The target is a DUF222 domain-containing protein from Glycomyces.

Target sequence: MKPEELHRRHLAALITGDAAETERVRRWFKPLDHATAAMYLRAAVAASLEYRFGPGAGLGAGPIDYDELAAFTAEIRRSSDTAEPPPDHLAIESVVRALYGEPHLLEPLAEHQRAATHHVLLRKQIEARPWLGANPGHLIDRAKTTMTAWVLG

Starting minibinder sequence: DELYDLGAEAVKLLQELGYSDRPALIVIFAVDAGEEDEEIRKIVIEALKVLIKILKEEKARRQ

The two are predicted to dock like this:
Amino acid sequence: MKPEELHRRHLAALITGDAAETERVRRWFKPLDHATAAMYLRAAVAASLEYRFGPGAGLGAGPIDYDELAAFTAEIRRSSDTAEPPPDHLAIESVVRALYGEPHLLEPLAEHQRAATHHVLLRKQIEARPWLGANPGHLIDRAKTTMTAWVLG
Amino acid sequence: DELYDLGAEAVKLLQELGYSDRPALIVIFAVDAGEEDEEIRKIVIEALKVLIKILKEEKARRQ
């Protein structure tokens, strides 16, 4: 399977919440594919956040409005009040701010914390905008465009 | 698979040294191109060996 097809399948499974398909696709991963999948996930999160906070996520779009960020994190707290374990709300704030001009905020987060936080953000964006889950190809295409923009700078 | 192993090592070193996502994405794209073309594969393998050497030297200098 070509790397692009592999990672499109993987991200589609993440977007639709299909744990069995996620596991099936991950059986095909070579060592580099874990880093590639993390980049696809981060780009999908960035693209989805642009519907809330505007364009330029991950391109140093310069500081997010802290009142809007506070409103966003409050929404996540309310929608996660029965979650087990509860989300790491400080990590959520750090990841969003890092995407919007403060990349150094990722440095204290371990890789597993980053991954878990990006997954929570993705799930919350799909919950807020169910049409993203109904057509996963749309967000995948946006994520690919986002990664290209990150490379081209 | 040498191409993928070298790519994984290069990305790990870039992340450990605190580089942005951009050079890691460039490595990922280069590895993908090397999967499609045998001549590109040879070039990317040699480039990754050089990059890894440079990154290891940089890591040592920061000590």

All structures and binding changes described here are computational predictions rather than experimental observations.

The first mutant combines L25Y and I28Y in binder helix 2, where L25 rests against target M39, M147, W150 and V151, and I28 against target T36. The pair is predicted to diminish binding greatly. The model cannot place this mutant reliably, perhaps because two tyrosines crowd a surface fitted to smaller aliphatic side chains.

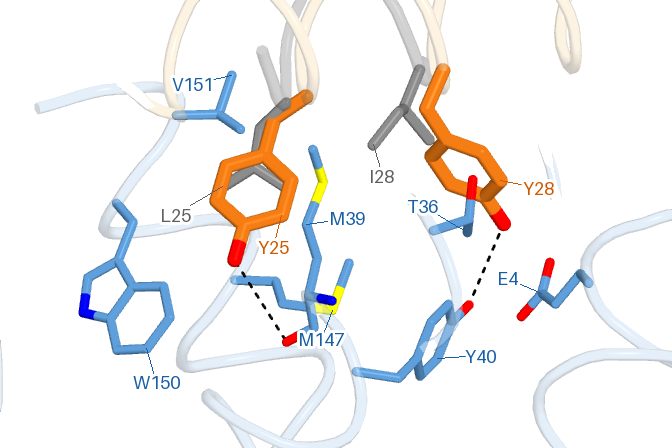
L25Y and I28Y near target T36, M39, M147, W150 and V151, with old side chains gray, new ones orange and target residues blue. Throughout, dashed lines are the polar contacts of just the one model drawn; the text counts only contacts that most of the models share.

Returning to the starting design, the next mutant carries Y4I, A8G, F29H and D32H. In helix 1, Y4 contacts target K30, and A8 target P31 and L32; in helix 2, F29 meets target V151, and D32 target P3. A large loss is predicted, with no dependable binding mode. Glycine may loosen the helix and histidine may suit the valine poorly, but their effects cannot be separated.

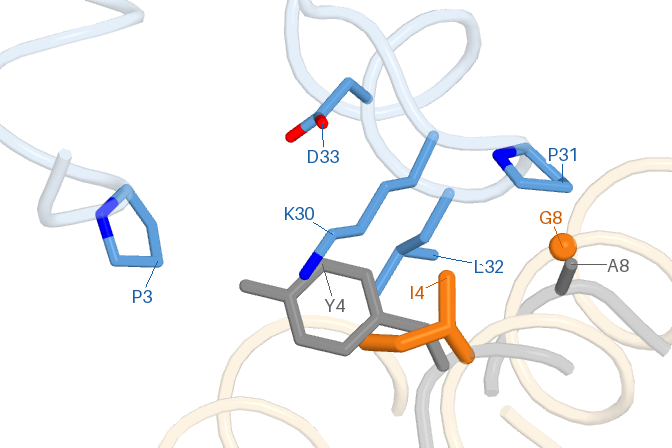
Y4I and A8G near target K30, P31 and L32.

I26P and I28Y alter helix 2 residues that graze target V151 and lean on target T36, respectively. Together they are computed to be highly unfavorable, and the complex is uncertain. Proline lacks the amide hydrogen a helix needs, although I28Y could also be responsible.

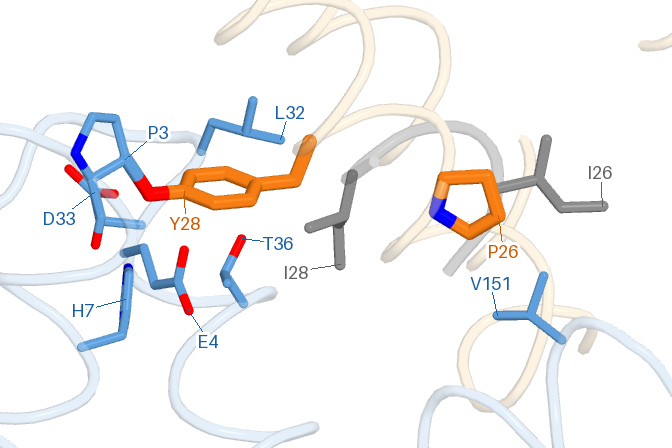
I26P and I28Y near target L32, T36 and V151.

Y4W, G7I, D32Y and E36Y all add bulk. Y4 and D32 contact target K30 and P3, while G7 and the loop residue E36 only brush target L32 and K2. Predicted binding falls steeply. No reliable arrangement emerges, so crowding is only a possible explanation.

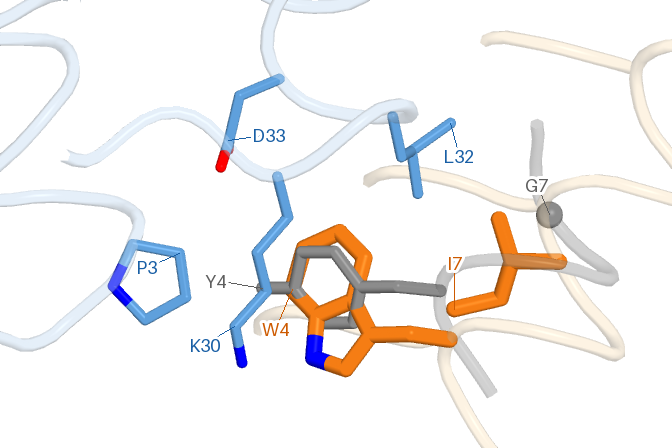
Y4W and G7I near target K30 and L32.

V11Y changes a helix 1 contact with target L32. It comes with R22L in helix 2, where the arginine lies against target W150 and V151 and hydrogen-bonds to the latter's backbone. The result is a large predicted loss, without a trustworthy complex. Leucine's side chain cannot make that bond, and tyrosine may not fit beside target L32.

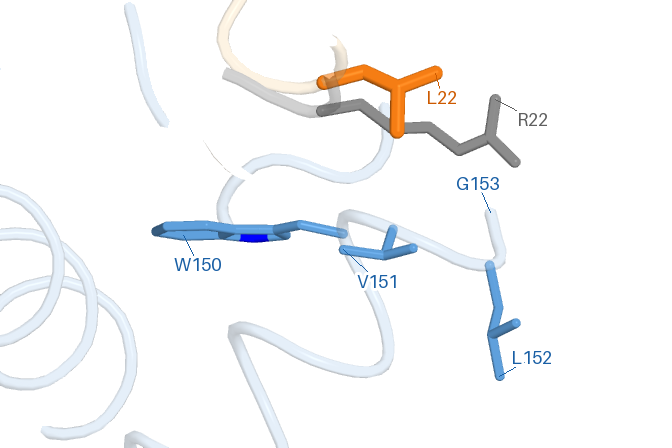
R22L near target W150 and V151.

L25N and F29W replace the leucine on the target's methionine-rich patch and the phenylalanine beside target V151. This combination is computed to be very unfavorable and leaves the binder's placement unresolved. Burying a polar amide among hydrophobic residues is a plausible cost, as is the larger ring.

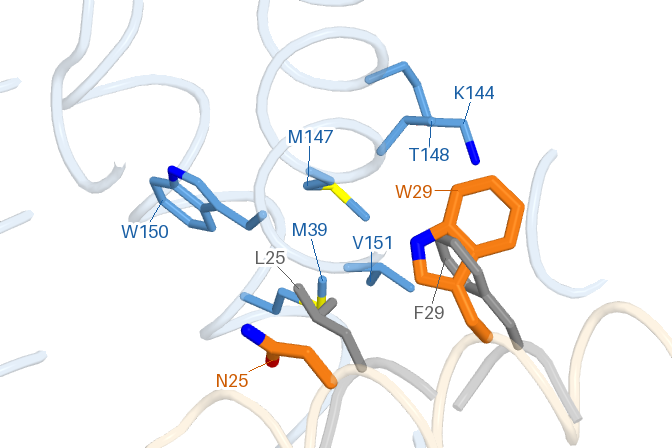
L25N and F29W near target M39, M147, W150 and V151.

Another mutant joins D1S, Q15N, L25F and E36R. D1 forms a salt bridge with target K30, L25 occupies the hydrophobic patch, and Q15 and E36 skim target M39 and K2. The set is predicted to diminish binding sharply, with no credible docked structure. Serine cannot preserve the charge pair, and phenylalanine may fit the patch poorly.

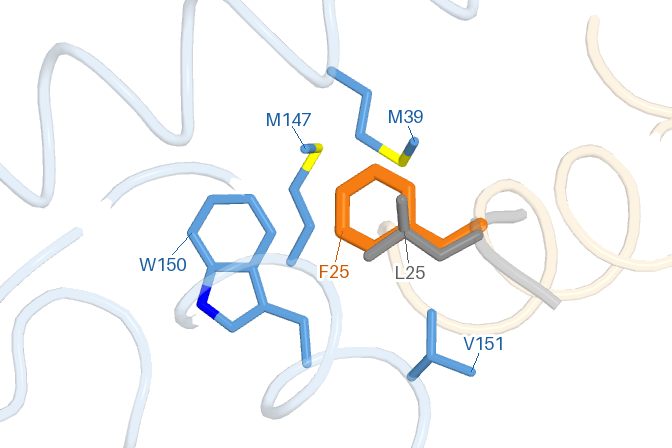
L25F near target M39, M147, W150 and V151.

G34A in helix 2 and K53E in helix 3 affect residues with no persistent target contact. They are predicted to boost binding, and this mutant becomes the current lead. Neither new residue engages the target, so contacts do not explain the gain; alanine may stabilize the helix, or the more negative charge may help.

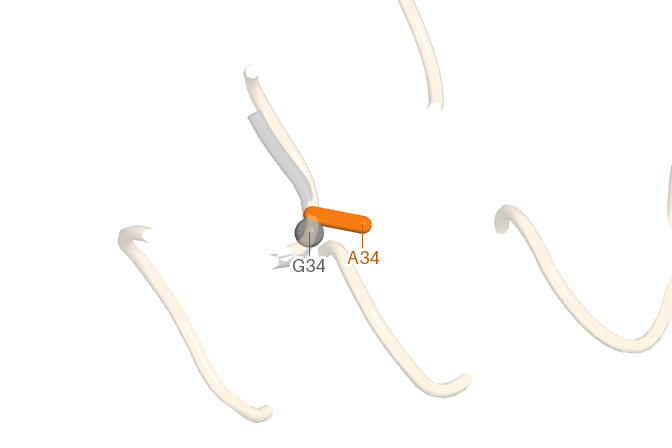
G34A, with no target residue close enough to be drawn.

On this background, Y4W and F29Y enlarge the rings touching target K30 and target M147, T148 and V151, respectively. A loss is predicted. W4 adds target L32, but Y29 retains only target V151, and the salt bridge between binder D1 and target K30 disappears. These losses may outweigh the added packing.

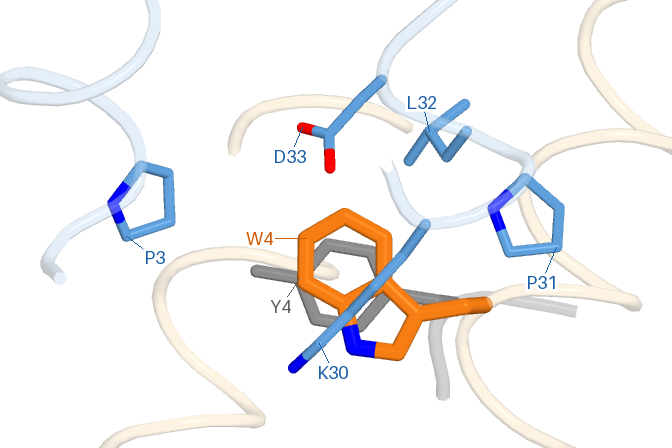
Y4W near target K30 and L32.

Y4D replaces the ring beside target K30, while A24K in helix 2 replaces an alanine that hardly reaches target M39. The pair is computed to be favorable and is carried forward. D4 contacts target K30 and L32 and hydrogen-bonds to the L32 backbone. That bond is a likely contributor, since K24 sits near the like charge of target R114, but neither mutation is tested alone.

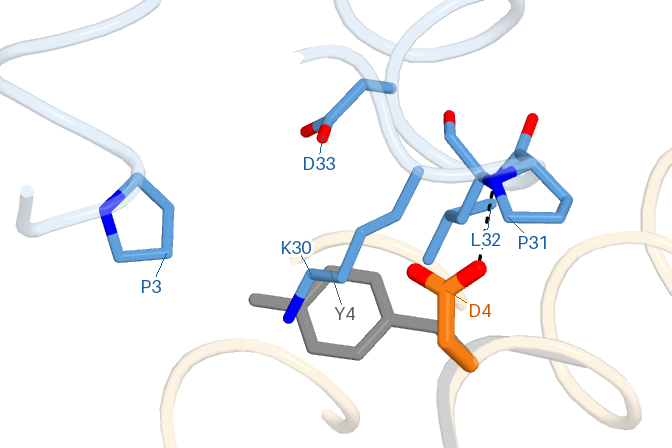
Y4D near target K30, P31 and L32.

D4Y and E53K restore two starting residues, replacing the aspartate bonded to target L32 and a glutamate away from the interface. The reversions are predicted to diminish binding. Y4 still touches target K30 and L32 but lacks the backbone bond, consistent with that bond mattering, although K53, still without target contacts, may contribute.

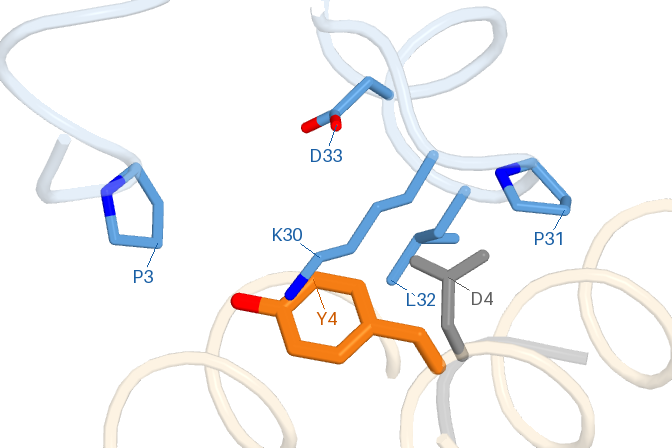
D4Y near target K30, P31 and L32.

D5T changes a helix 1 residue with marginal contact to target P31, and L25I changes the leucine on target M39, M147, W150 and V151. Predicted binding is essentially unchanged, so the current lead stays. T5 has no steady contact, I25 keeps the leucine's partners, and binder I26 and D32 pick up target V151 and P3. The patch apparently tolerates an aliphatic residue of the same size.

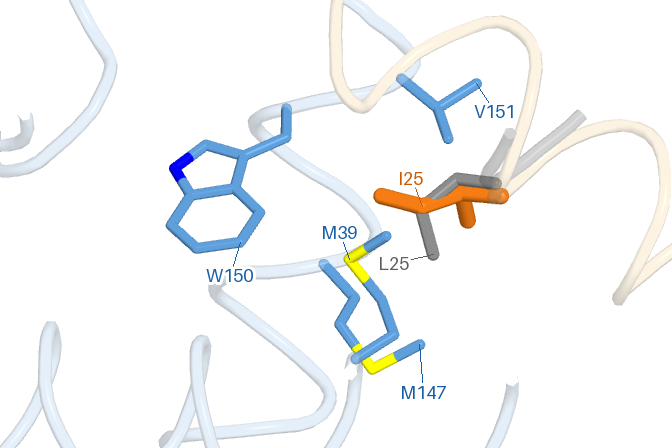
L25I near target M39, M147, W150 and V151.

D1E lengthens a residue now only just touching target K30, and I28L reshapes the one resting on target T36. These conservative mutations bring a large predicted loss. E1 remains marginal, while L28 reaches target L32 and A35 as well as T36. The contacts do not account for the result, although isoleucine's particular shape may matter.

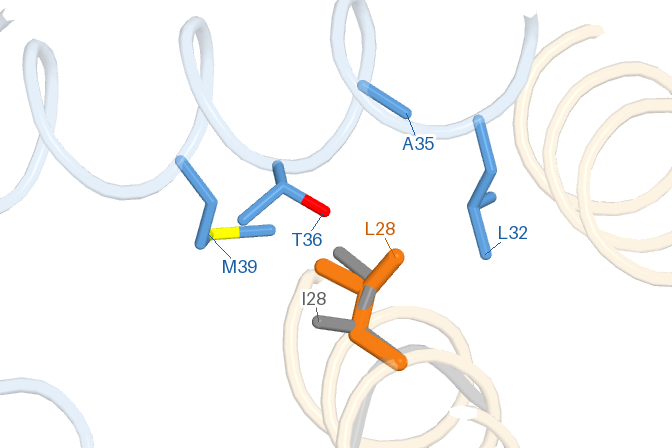
I28L near target L32, A35 and T36.

L25F and F29Y modify the leucine on the hydrophobic patch and its neighbor on target M147 and V151. They are computed to be strongly unfavorable. F25 keeps only target M39 and W150, and Y29 only target V151. Binder I28 gains target M39, but binder R22 stops packing against target V151. The bulkier residues probably keep helix 2 from seating closely.

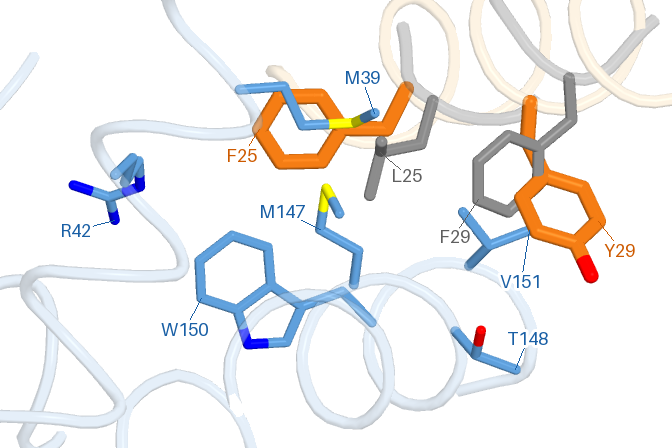
L25F and F29Y near target M39, M147, W150 and V151.

D21E and P23A lie early in helix 2, where D21 touches target M39 and forms a salt bridge with target R42, and P23 makes no lasting contact. A gain is predicted, making this the current lead. E21 lies against target R42 and L106 and pairs with target R114. Binder R22 gains a hydrogen bond to the target W150 backbone while losing packing on V151, and binder I28 adds target A35 and M39. Glutamate's longer reach may be responsible, or A23, still without contacts, may let the helix settle differently.

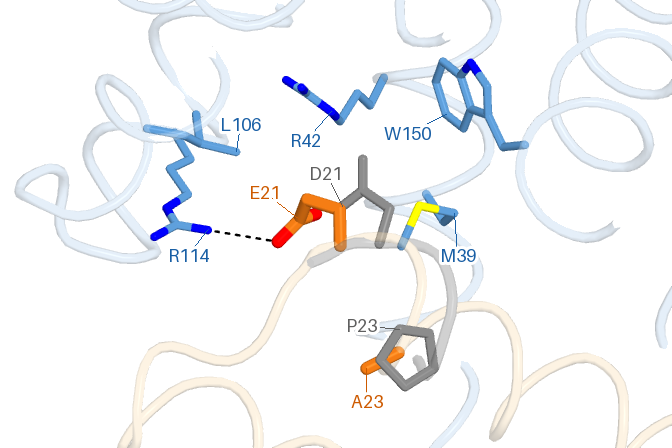
D21E and P23A near target M39, R42, L106 and R114.

Q15K and R22V replace hydrogen-bonding residues: Q15 bonds to target R114, and R22 to the backbone of target W150 and V151. The mutant is predicted to diminish binding severely. K15 instead rests on target E111, and V22 scarcely reaches either former partner. Binder I26 gains target V151 as binder I28 loses target M39. The missing hydrogen bonds are the likely cost.

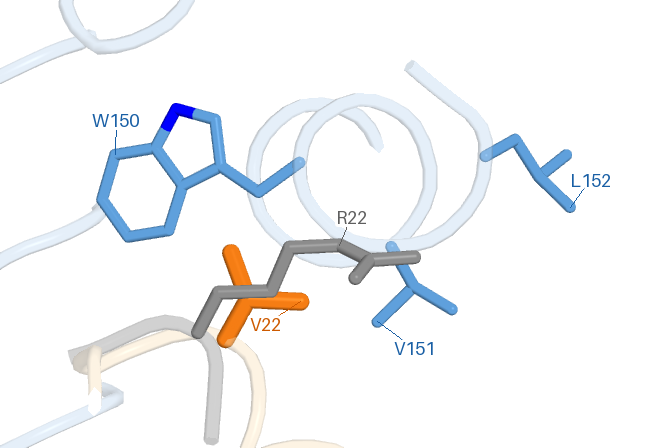
R22V near target W150 and V151.

E21P removes the glutamate paired with target R114, and L25R replaces the leucine on the hydrophobic patch. The predicted loss is large, and no reliable complex is obtained. Giving up a salt bridge and burying a positive charge could each be costly.

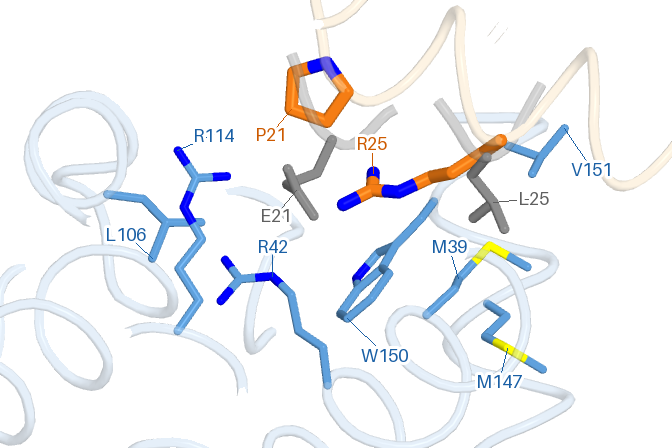
E21P and L25R near target M39, R114, M147 and W150.

D4E and V31I each add a carbon to a residue contacting target L32, with D4 also touching target K30. This is computed to be unfavorable. Both keep their contacts, including the backbone bond, but binder D1 loses its salt bridge to target K30 and binder I28 loses target M39. The extra bulk may nudge the binder out of position.

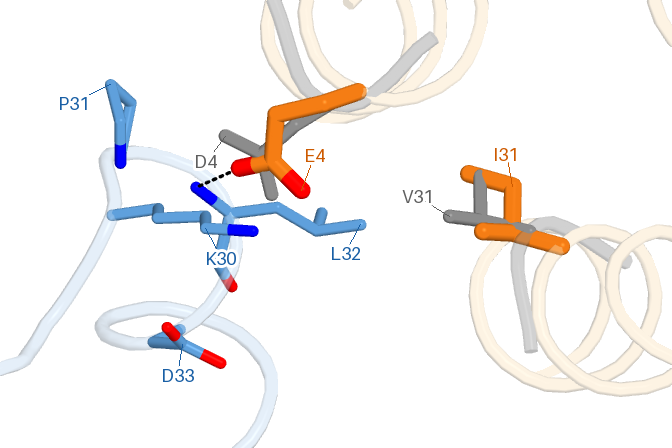
D4E and V31I near target K30 and L32.

D4N accompanies D32A, I40A and V50K. D4 bonds to the target L32 backbone, D32 grazes target P3, and I40 and V50 in helix 3 have no stable target contacts. The set is predicted to boost binding and is retained. N4 preserves the aspartate's contacts, suggesting that the bond needs no negative charge. The other new residues do not engage the target, and binder F29 loses target T148, so the contacts leave the gain unexplained.

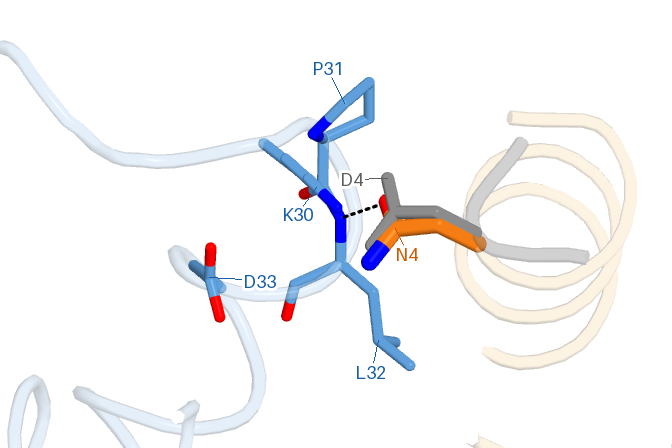
D4N near target K30, P31 and L32.

This mutant is the best overall, with a confidently modelled interface and a large predicted gain over the start. It carries Y4N, D21E, P23A, A24K, D32A, G34A, I40A, V50K and K53E.

Final sequence: DELNDLGAEAVKLLQELGYSERAKLIVIFAVAAAEEDEEARKIVIEALKKLIEILKEEKARRQ

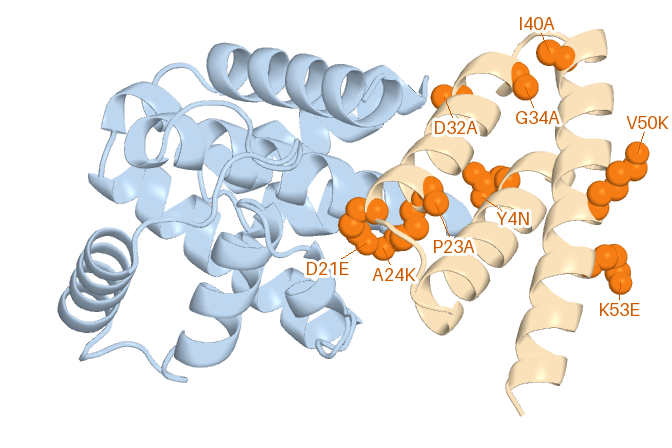
The final complex, with the target pale blue, the binder pale orange and side chains that differ from the start as orange spheres.

For this target, the predictions favor a closely fitted hydrophobic core on binder helix 2: leucine or isoleucine at 25 against target M39, M147, W150 and V151, isoleucine at 28 against target A35, T36 and M39, and phenylalanine at 29 against target M147 and V151. Small binder residues A8 and V31 cover target L32.

Around this core, the model prefers arginine at 22 for the backbone of target W150 and V151, glutamate at 21 for target R114, and a short asparagine or aspartate at 4 for the target L32 backbone. Binder D1 pairs with target K30, while binder Q15 and K24 engage target E111 in the final model.

Because mutations are always combined, individual preferences remain inferences. With that caveat, the predictions favor avoiding aromatic, polar or charged residues at 25, leucine or tyrosine at 28, replacements for F29 or R22, extra bulk beside target L32, and proline within helix 2.